Researcher: The binder covers a largely hydrophobic helix near the N-terminus of a C2 domain-containing protein from Triplophysa. The target sequence, possibly just one domain, is MAFLYDVRLAFLVMLMLAQHLELTSAGVRVTGLRAENLSGADPSGNQADAYVKVNCNGVFRSMTEHRTDTDDPQWSAEFIIKNCEVGDTLALEVWDKDLIFDDHLYTCIIELKSGSYRITCPNKYYGTLYFDYIMF

The starting design, a 91-residue minibinder, is SSKLREKLIELSAKFESGDPSFFKDLRELYKDLVKNASTKSLKEVKEIVKKIVKVMKKEGGESKLYKEILDFFEWLAELLEKELERREAAA

Here is the predicted structure of the unmutated complex.
């Protein structure tokens, strides 16, 4: 009886700790990804096929689909990036898809702050990236 | 959360039936949870797990299941320590 009761208590603790770890997951949600005037494209008619790679502390986490033939793309992708917390560095790399080698246009780098923010990230040569993030 | 709930239901059934894959599946679940949890929560859970290990070693249960549970908590304590060390090195 006592050892069976101890084993059941241990199992219950295993479940409770698992639940606790899940409920206290921390991270960042990235939404509203769009760009304007991606001048890395040929202005004579070959617009960008742009996509965005998202990194946290130098580690690749996810990327958007590419948007064909537009210098003003809007991406539907939304990211929930766990283990990316306040004080970490979020980097969004803007790329142009090519036949052989994709071209890196620029990277938007921010230090994550508690709360919810709308980010505008201009580049002198390659337009402006916009996104929202919220820490949770 | 519903994914976790489904996993916990499956694990509960395996625990009650004595399924030999229980501890393997439980370890895989905890690898994912530890990877994604906040550093604060990892520290809290590590302290709890260390106390559990200490109590179980002091009680000294002899059954196979008791020993497997103790092995799991010792493994979890090490997993938590390694993840916290990895995060500290990256900071």
């Amino acid at each position: 009886m006592a050892f069976l009761y101890d084993v059941r208590l241990a199992f219950l603790v295993m479940l409770m700790l698992a639940q606790h770890l899940e409920l206290t997951s921390a991270g960042v949600r990235v939404t509203g990804l769009r760009a304007e005037n991606l001048s890395g494209a040929d202005p004579s008619g070959n617009q960008a096929d742009a996509y965005v790679k998202v990194n946290c502390n130098g580690v690749f986490r996810s990327m958007t689909e590419h948007r064909t033939d537009t210098d003003d793309p809007q991406w539907s992708a939304e990211f929930i990036i766990k283990n990316c917390e306040v004080g970490d560095t979020l980097a969004l790399e803007v790329w142009d898809k090519d036949l052989i080698f994709d071209d890196h246009l620029y990277t938007c780098i921010i230090e994550l702050k508690s709360g919810s923010y709308r980010i505008t990230c201009p580049n002198k040569y390659y337009g402006t990236l916009y996104f929202d993030y919220i820490m949770f | 959360s519903s994914k976790l709930r489904e996993k916990l239901i499956e694990l509960s059934a395996k625990f009650e039936s004595g399924d030999p894959s229980f501890f393997k599946d439980l370890r895989e679940l905890y690898k994912d949870l530890v990877k994604n949890a906040s550093t604060k929560s990892l520290k809290e859970v590590k302290e709890i797990v260390k106390k559990i290990v200490k109590v179980m070693k002091k009680e000294g249960g002899e059954s196979k299941l008791y020993k497997e549970i103790l092995d799991f908590f010792e493994w979890l304590a090490e997993l938590l320590e390694k993840e916290l060390e990895r995060r500290e090195a990256a900071a």

How do they fit together?

Modeller: The binder's four helices surround the target's V7, F11, M14, L17, A18 and L21 with mostly nonpolar side chains, while polar contacts form around the target's H20 and T24. Every structure and outcome here is a computed prediction, not a laboratory measurement.

Researcher: The start is our working design. What about the binder changes R5Q, K40R and I69V? Only I69 has steady contacts, with the target's V7, A10 and M14.

Modeller: They are predicted to be harmless, and the working design stays. Q5 grazes the target's Q19 and R40 finds no partner. V69 keeps only M14, so some trimming in helix 4 seems tolerable.

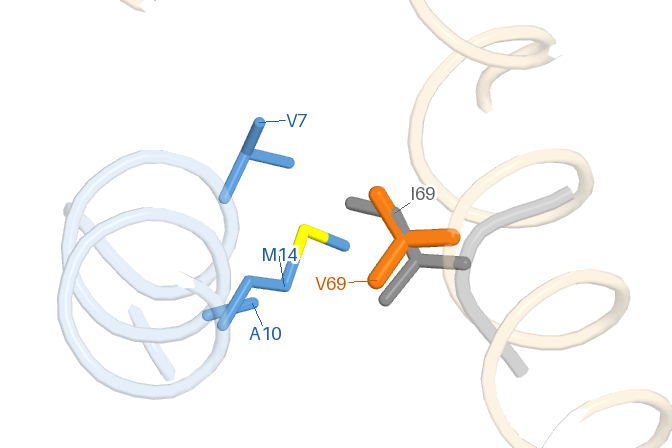
I69V near the target's V7, A10 and M14, with the old side chain gray, the new one orange and target residues blue. Here and below, any dashes link polar atoms that lie close in one sampled model; some don't hold up in repeat predictions, and the text doesn't count them.

Researcher: Take S12A, Y30M and N36K. S12 meets the target's F11, and N36 its K82. Y30, in helix 2, packs against target L17, A18 and L21 and hydrogen-bonds to the backbone of M14 and A18.

Modeller: This set is predicted to be harmful. A12 keeps F11, and K36 shifts to target A26 and N83. M30 retains only A18, and binder I48 loses L17. Losing the tyrosine's contacts may contribute, but that change isn't isolated.

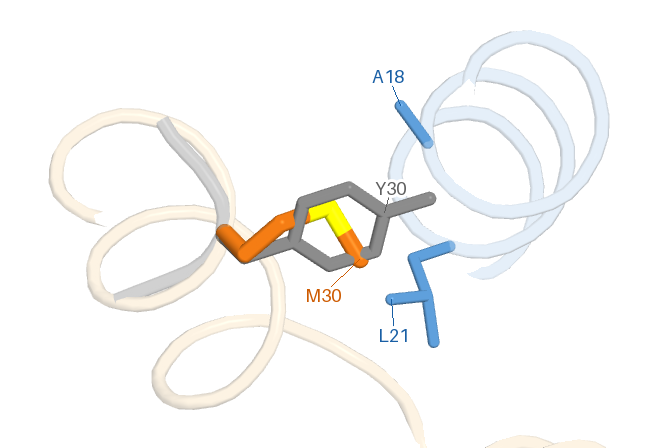
Y30M by the target's A18 and L21, with the old binder laid onto the new pose.

Researcher: And F15Y, A37S and E83A? F15 rests on the target's F11, the loop residue A37 on its L21, and E83 brushes its N83.

Modeller: Harmless, by prediction. Y15 and S37 keep that packing and add hydrogen bonds, Y15 to the target's V7 backbone and S37 to its L21 backbone and T24. A83 has no partner. The new bonds may merely replace bonds to water.

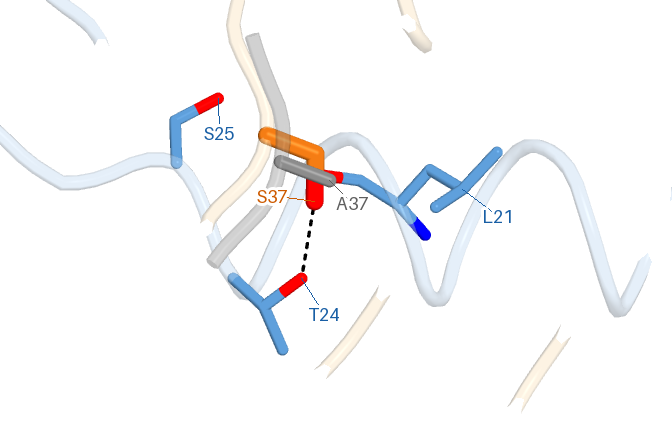
A37S beside the target's L21, T24 and S25.

Researcher: How about F22L, I52V and E59L? F22 spans the target's F11 and M14, I52 skims its V13, and E59 has no steady contact.

Modeller: These are predicted to be harmless. L22 keeps only F11, while V52 and L59 hardly touch the target. Binder M56 and F73 pick up target A10, so repacking may compensate.

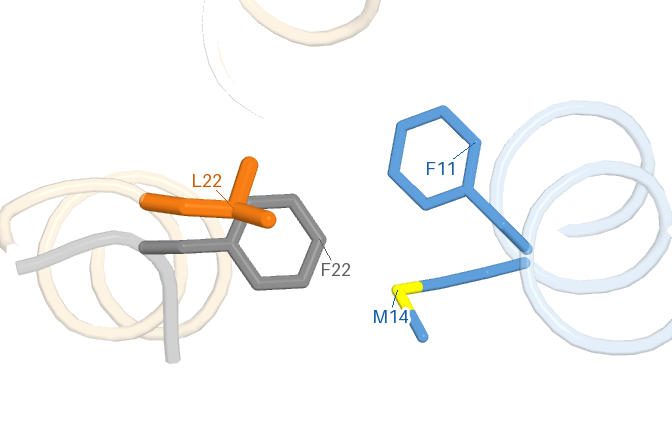
F22L with the target's F11 and M14.

Researcher: Consider L8I, F23W and R86L. L8 lightly touches the target's L15, A18 and Q19, F23 grazes its M14, and R86 is free.

Modeller: The prediction is again harmless. I8 packs against L15, and L86 stays free. W23 reaches M14 as binder L26 loses it, which looks like an even trade.

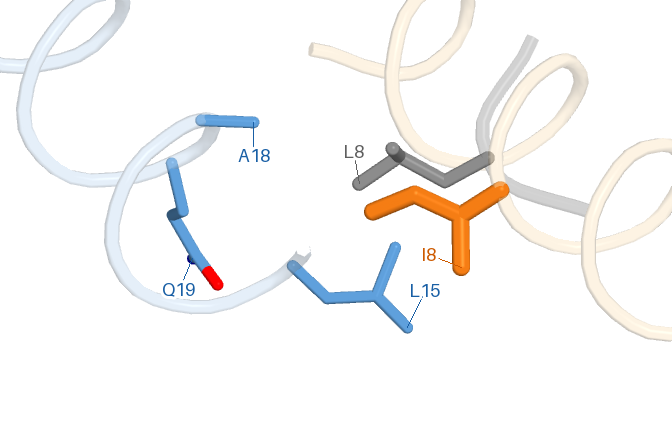
L8I near the target's L15, A18 and Q19.

Researcher: What of S1A, L26F and S38W? S1 brushes the target's E22, L26 packs against its M14, and the loop residue S38 skims its T24, S25, A26 and E85.

Modeller: Together they are predicted to be very harmful. No reliable binding arrangement emerges, so there are no new contacts to read. Tryptophan may be too bulky for that loop.

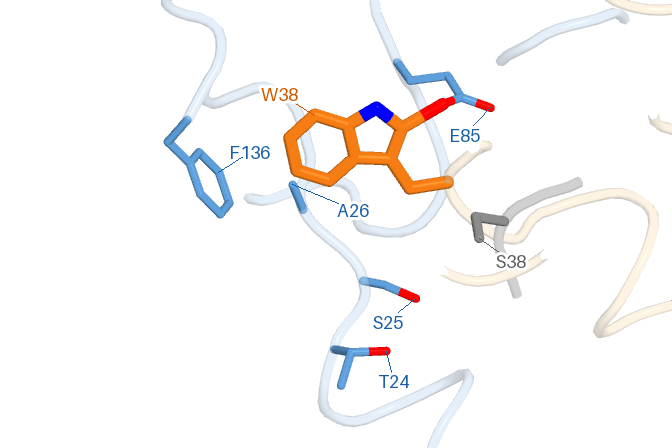
S38W with the target's T24, S25, A26, E85 and F136.

Researcher: Suppose L26F comes with N36E and R87D. L26 sits on the target's M14, N36 on its K82, and R87 grazes its N83 and E85.

Modeller: That combination is predicted to be harmless. F26 covers target F11, M14 and L15, while E36 and D87 form salt bridges with target R29 and K82, respectively. Phenylalanine can fit at 26, which casts more suspicion on S38W or S1A.

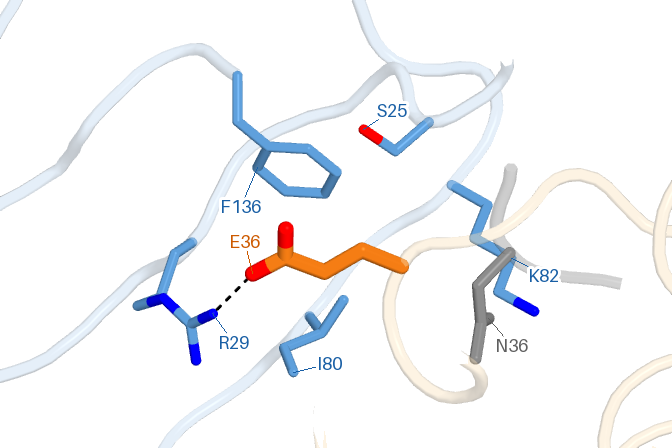
N36E among the target's S25, R29, I80, K82 and F136.

Researcher: And L29A, V49F and L65F? L29 just reaches the target's A18 and V49 its L17, while L65 packs against its V7.

Modeller: They are predicted to be severely harmful, leaving the binder's placement uncertain. Added rings and a shortened leucine could disturb the binder's own packing, though no contacts confirm that.

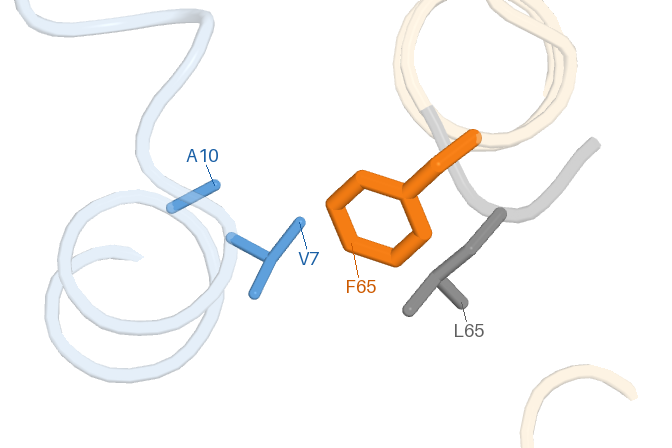
L65F near the target's V7 and A10.

Researcher: Take L26R, L33F and L42F. L26 contacts the target's M14, L33 its A18, L21 and E22, and L42 brushes its L21.

Modeller: The predicted effect is very harmful, with no dependable complex. Arginine would bring a charge to a greasy patch, and the rings might crowd L21. Either could be responsible.

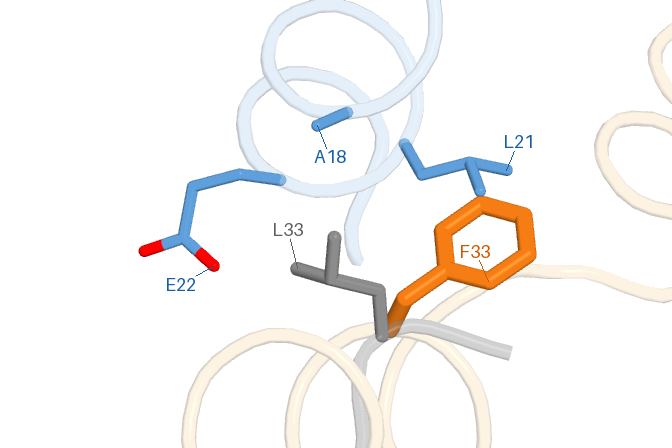
L33F by the target's A18, L21 and E22, with the variant laid onto the earlier design's pose.

Researcher: What about L4R, D25E and E78K? Only L4, in helix 1, has steady partners, the target's Q19 and E22.

Modeller: All told, they are predicted to be harmless. R4 forms a salt bridge with E22 but sits near the target's positive K82, so attraction and repulsion may cancel. E25 and K78 remain uninvolved.

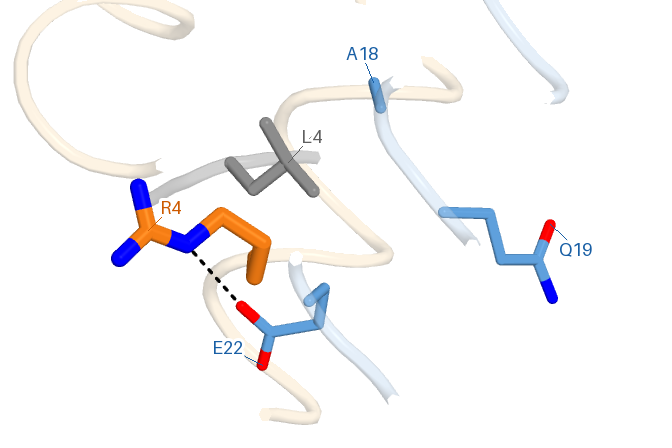
L4R near the target's A18, Q19 and E22.

Researcher: And L11M, F15W and L29I? L11 grazes the target's F11, F15 packs against it, and L29 skims its A18.

Modeller: Predicted to be harmless, so the start remains the working design. M11 and I29 make no steady contact. W15 spreads over target V7, F11 and M14, but binder S12 loses F11 and I69 loses M14, perhaps offsetting the gain.

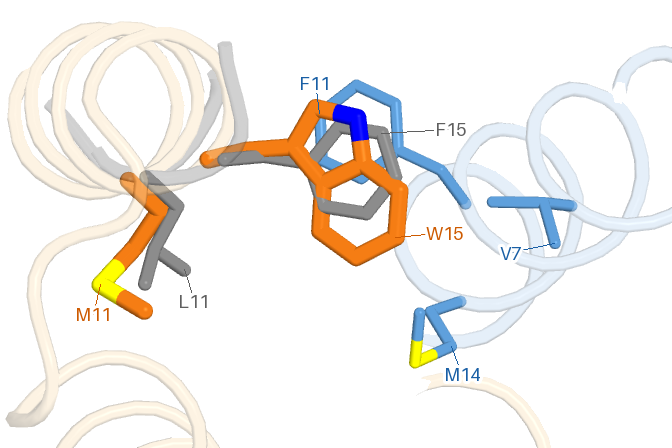
F15W and L11M with the target's V7, F11 and M14.

Researcher: Consider Y30I, S38A and E44Q. Y30 has its packing and backbone bonds along the target helix, S38 skims the loop around target T24, and E44 hydrogen-bonds to target H20.

Modeller: This design's changes are predicted to be harmful. A38 gains a backbone bond to T24, but I30 holds only A18, Q44 scarcely reaches H20, and binder I48 loses L17. The weakened hold on the helix probably outweighs the gain.

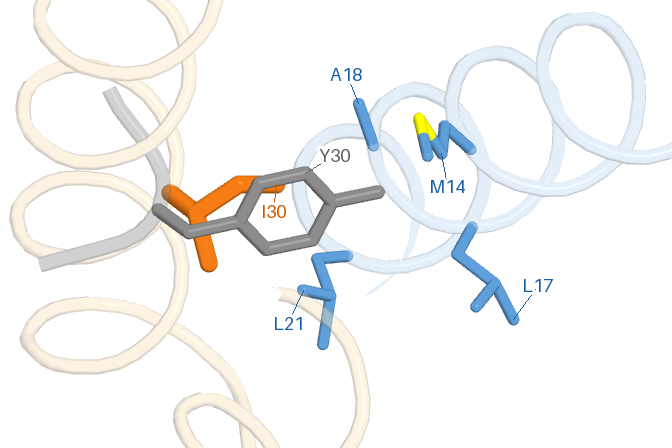
Y30I beside the target's M14, L17, A18 and L21.

Researcher: What if Y30M comes with S41K and L42A? Y30 has those same contacts. In helix 3, S41 hydrogen-bonds to the target's T24 and L42 brushes its L21.

Modeller: That is predicted to be helpful, and it becomes the working design. M30 again holds only A18, and A42 still brushes L21. K41 lies along target H20, L21 and L23 and forms a salt bridge with E85. Binder K35 and S38 gain target V59 and N83. Lysine's long nonpolar stem and charged tip plausibly suit this junction of helix and loops, though the three changes share the credit. Y30M's effect seems to depend on its company.

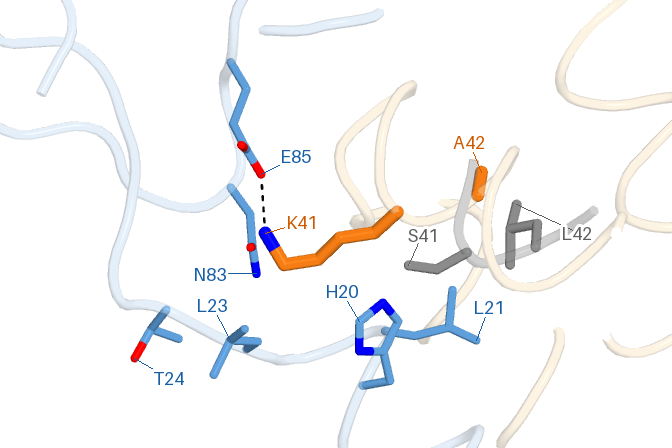
S41K and L42A with the target's H20, L21, L23, T24, N83 and E85.

Researcher: From there, what about L4F, M30Q and S38D? L4 touches the target's Q19 and E22, and M30 its A18. S38 packs against its N83 and E85 and hydrogen-bonds to E85.

Modeller: They are predicted to be strongly harmful, and no trustworthy pose remains. Aspartate could repel E85, and glutamine puts a polar group by the greasy helix, but the cause is unresolved.

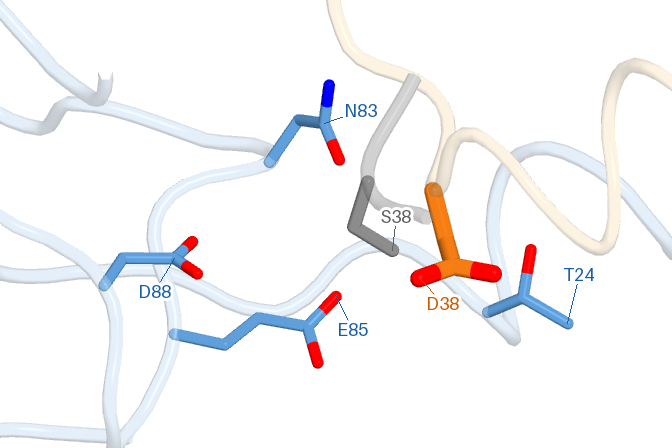
S38D near the target's T24, N83, E85 and D88.

Researcher: And L4Q, F23Y and E44D? L4 meets the target's Q19 and E22, F23 grazes its M14, and E44 bonds to its H20.

Modeller: The prediction is harmful. Q4 keeps only E22, Y23 still grazes M14, and the shorter D44 loses the H20 bond. Binder S1, L8 and F22 also lose contacts. Both designs that replace E44 fare worse, suggesting its reach and charge matter, though neither isolates it.

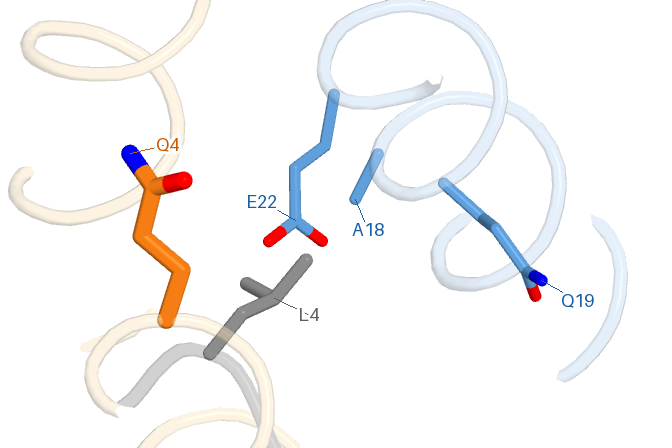
L4Q by the target's A18, Q19 and E22.

Researcher: Take K40R, I48V and E62K. K40 only brushes the target's E85, I48 packs against its L17, and E62 is free.

Modeller: These are predicted to be helpful and are carried into the working design. R40 forms a salt bridge with E85, V48 keeps L17, and K62 stays free. Binder S38 gains backbone bonds with target N83, and K41 bonds to the H20 backbone. Arginine may help secure this region. It found no partner in the starting background, so it probably depends on the intervening changes.

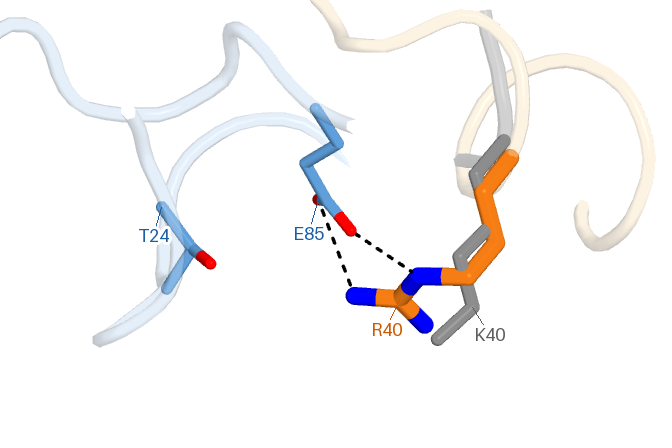
K40R with the target's T24 and E85.

Researcher: How about N36S, R40K and K41S? N36 now makes a backbone hydrogen bond with the target's R61, R40 pairs with its E85, and K41 bonds to the backbone of its H20 and L23.

Modeller: They are predicted to be very harmful. S36 moves to target K82, K40 loses the salt bridge, and S41 bonds to H20 and T24. Binder S38 swaps its backbone pairing from target N83 to T24. The long basic side chains likely help hold this loop in place.

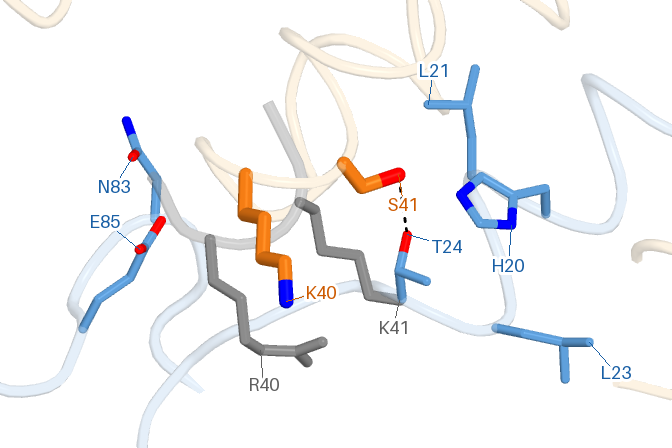
K41S and R40K near the target's H20, L21, L23, T24, N83 and E85.

Researcher: And L8R, M30Y and N36I? L8 packs against the target's Q19, M30 against its A18, and N36 bonds to its R61.

Modeller: The set is predicted to be highly harmful. Y30 recovers its original contacts, yet R8 only grazes target L15, I36 loses the R61 bond, and binder S38 lets go of target N83. Those losses may outweigh whatever tyrosine offers.

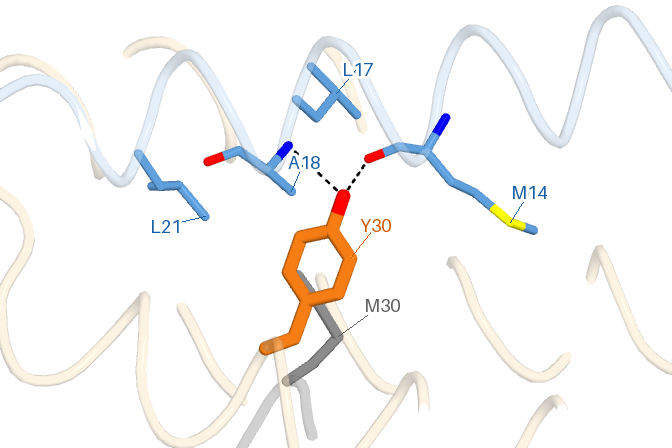
M30Y beside the target's M14, L17, A18 and L21.

Researcher: What about L33H, A37L and S63F? L33 covers the target's A18 and L21, A37 touches L21, and S63 is free.

Modeller: Very harmful is the prediction. H33 loses A18, L37 keeps L21, and F63 reaches target D6 and V7. Binder S1, L4 and L8 lose contacts with target E22 or Q19. A polar ring and extra bulk around L21 may displace helix 1.

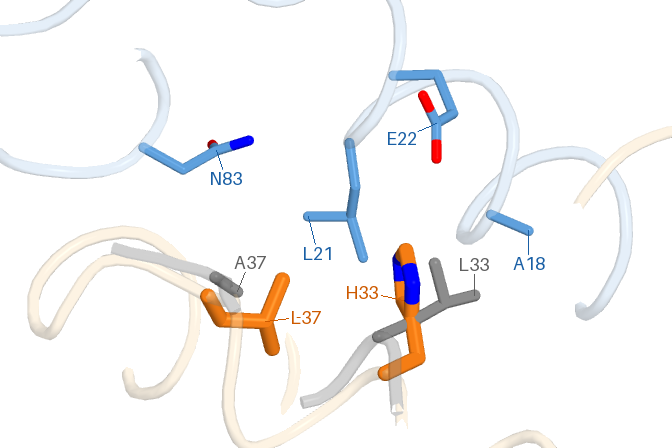
L33H and A37L with the target's A18, L21, E22 and N83.

Researcher: Which design is best overall?

Modeller: The one carrying Y30M, K40R, S41K, L42A, I48V and E62K. It is predicted to be far better than the start, with a confidently modelled interface. Its sequence is SSKLREKLIELSAKFESGDPSFFKDLRELMKDLVKNASTRKAKEVKEVVKKIVKVMKKEGGKSKLYKEILDFFEWLAELLEKELERREAAA

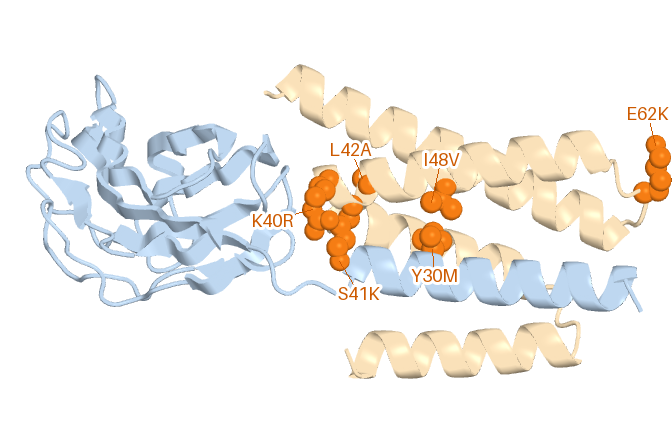
The final complex, with the target pale blue, the binder pale orange and side chains that differ from the start as orange spheres.

Researcher: So what does this target want from a binder?

Modeller: The predictions favor nonpolar cover for its helix. Binder F15, F22, L26, L65, I69, F72 and F73 surround the target's V7, F11 and M14, and several of these positions accept other hydrophobic sizes. Binder M30, L33, A37, V45 and V48 cover target L17, A18 and L21.

Where that helix ends, they favor specific polar partners: glutamate at binder 44 for target H20, lysine at 41 for the backbone of H20 and L23, arginine at 40 for E85, and a small serine at 38 against N83 and E85.

They disfavor designs with bulk or negative charge at binder 38, large residues crowding target L21, polar replacements at binder 26 or 33, or shorter side chains at 40, 41 and 44. Because the changes come in groups, each of those warnings is an inference.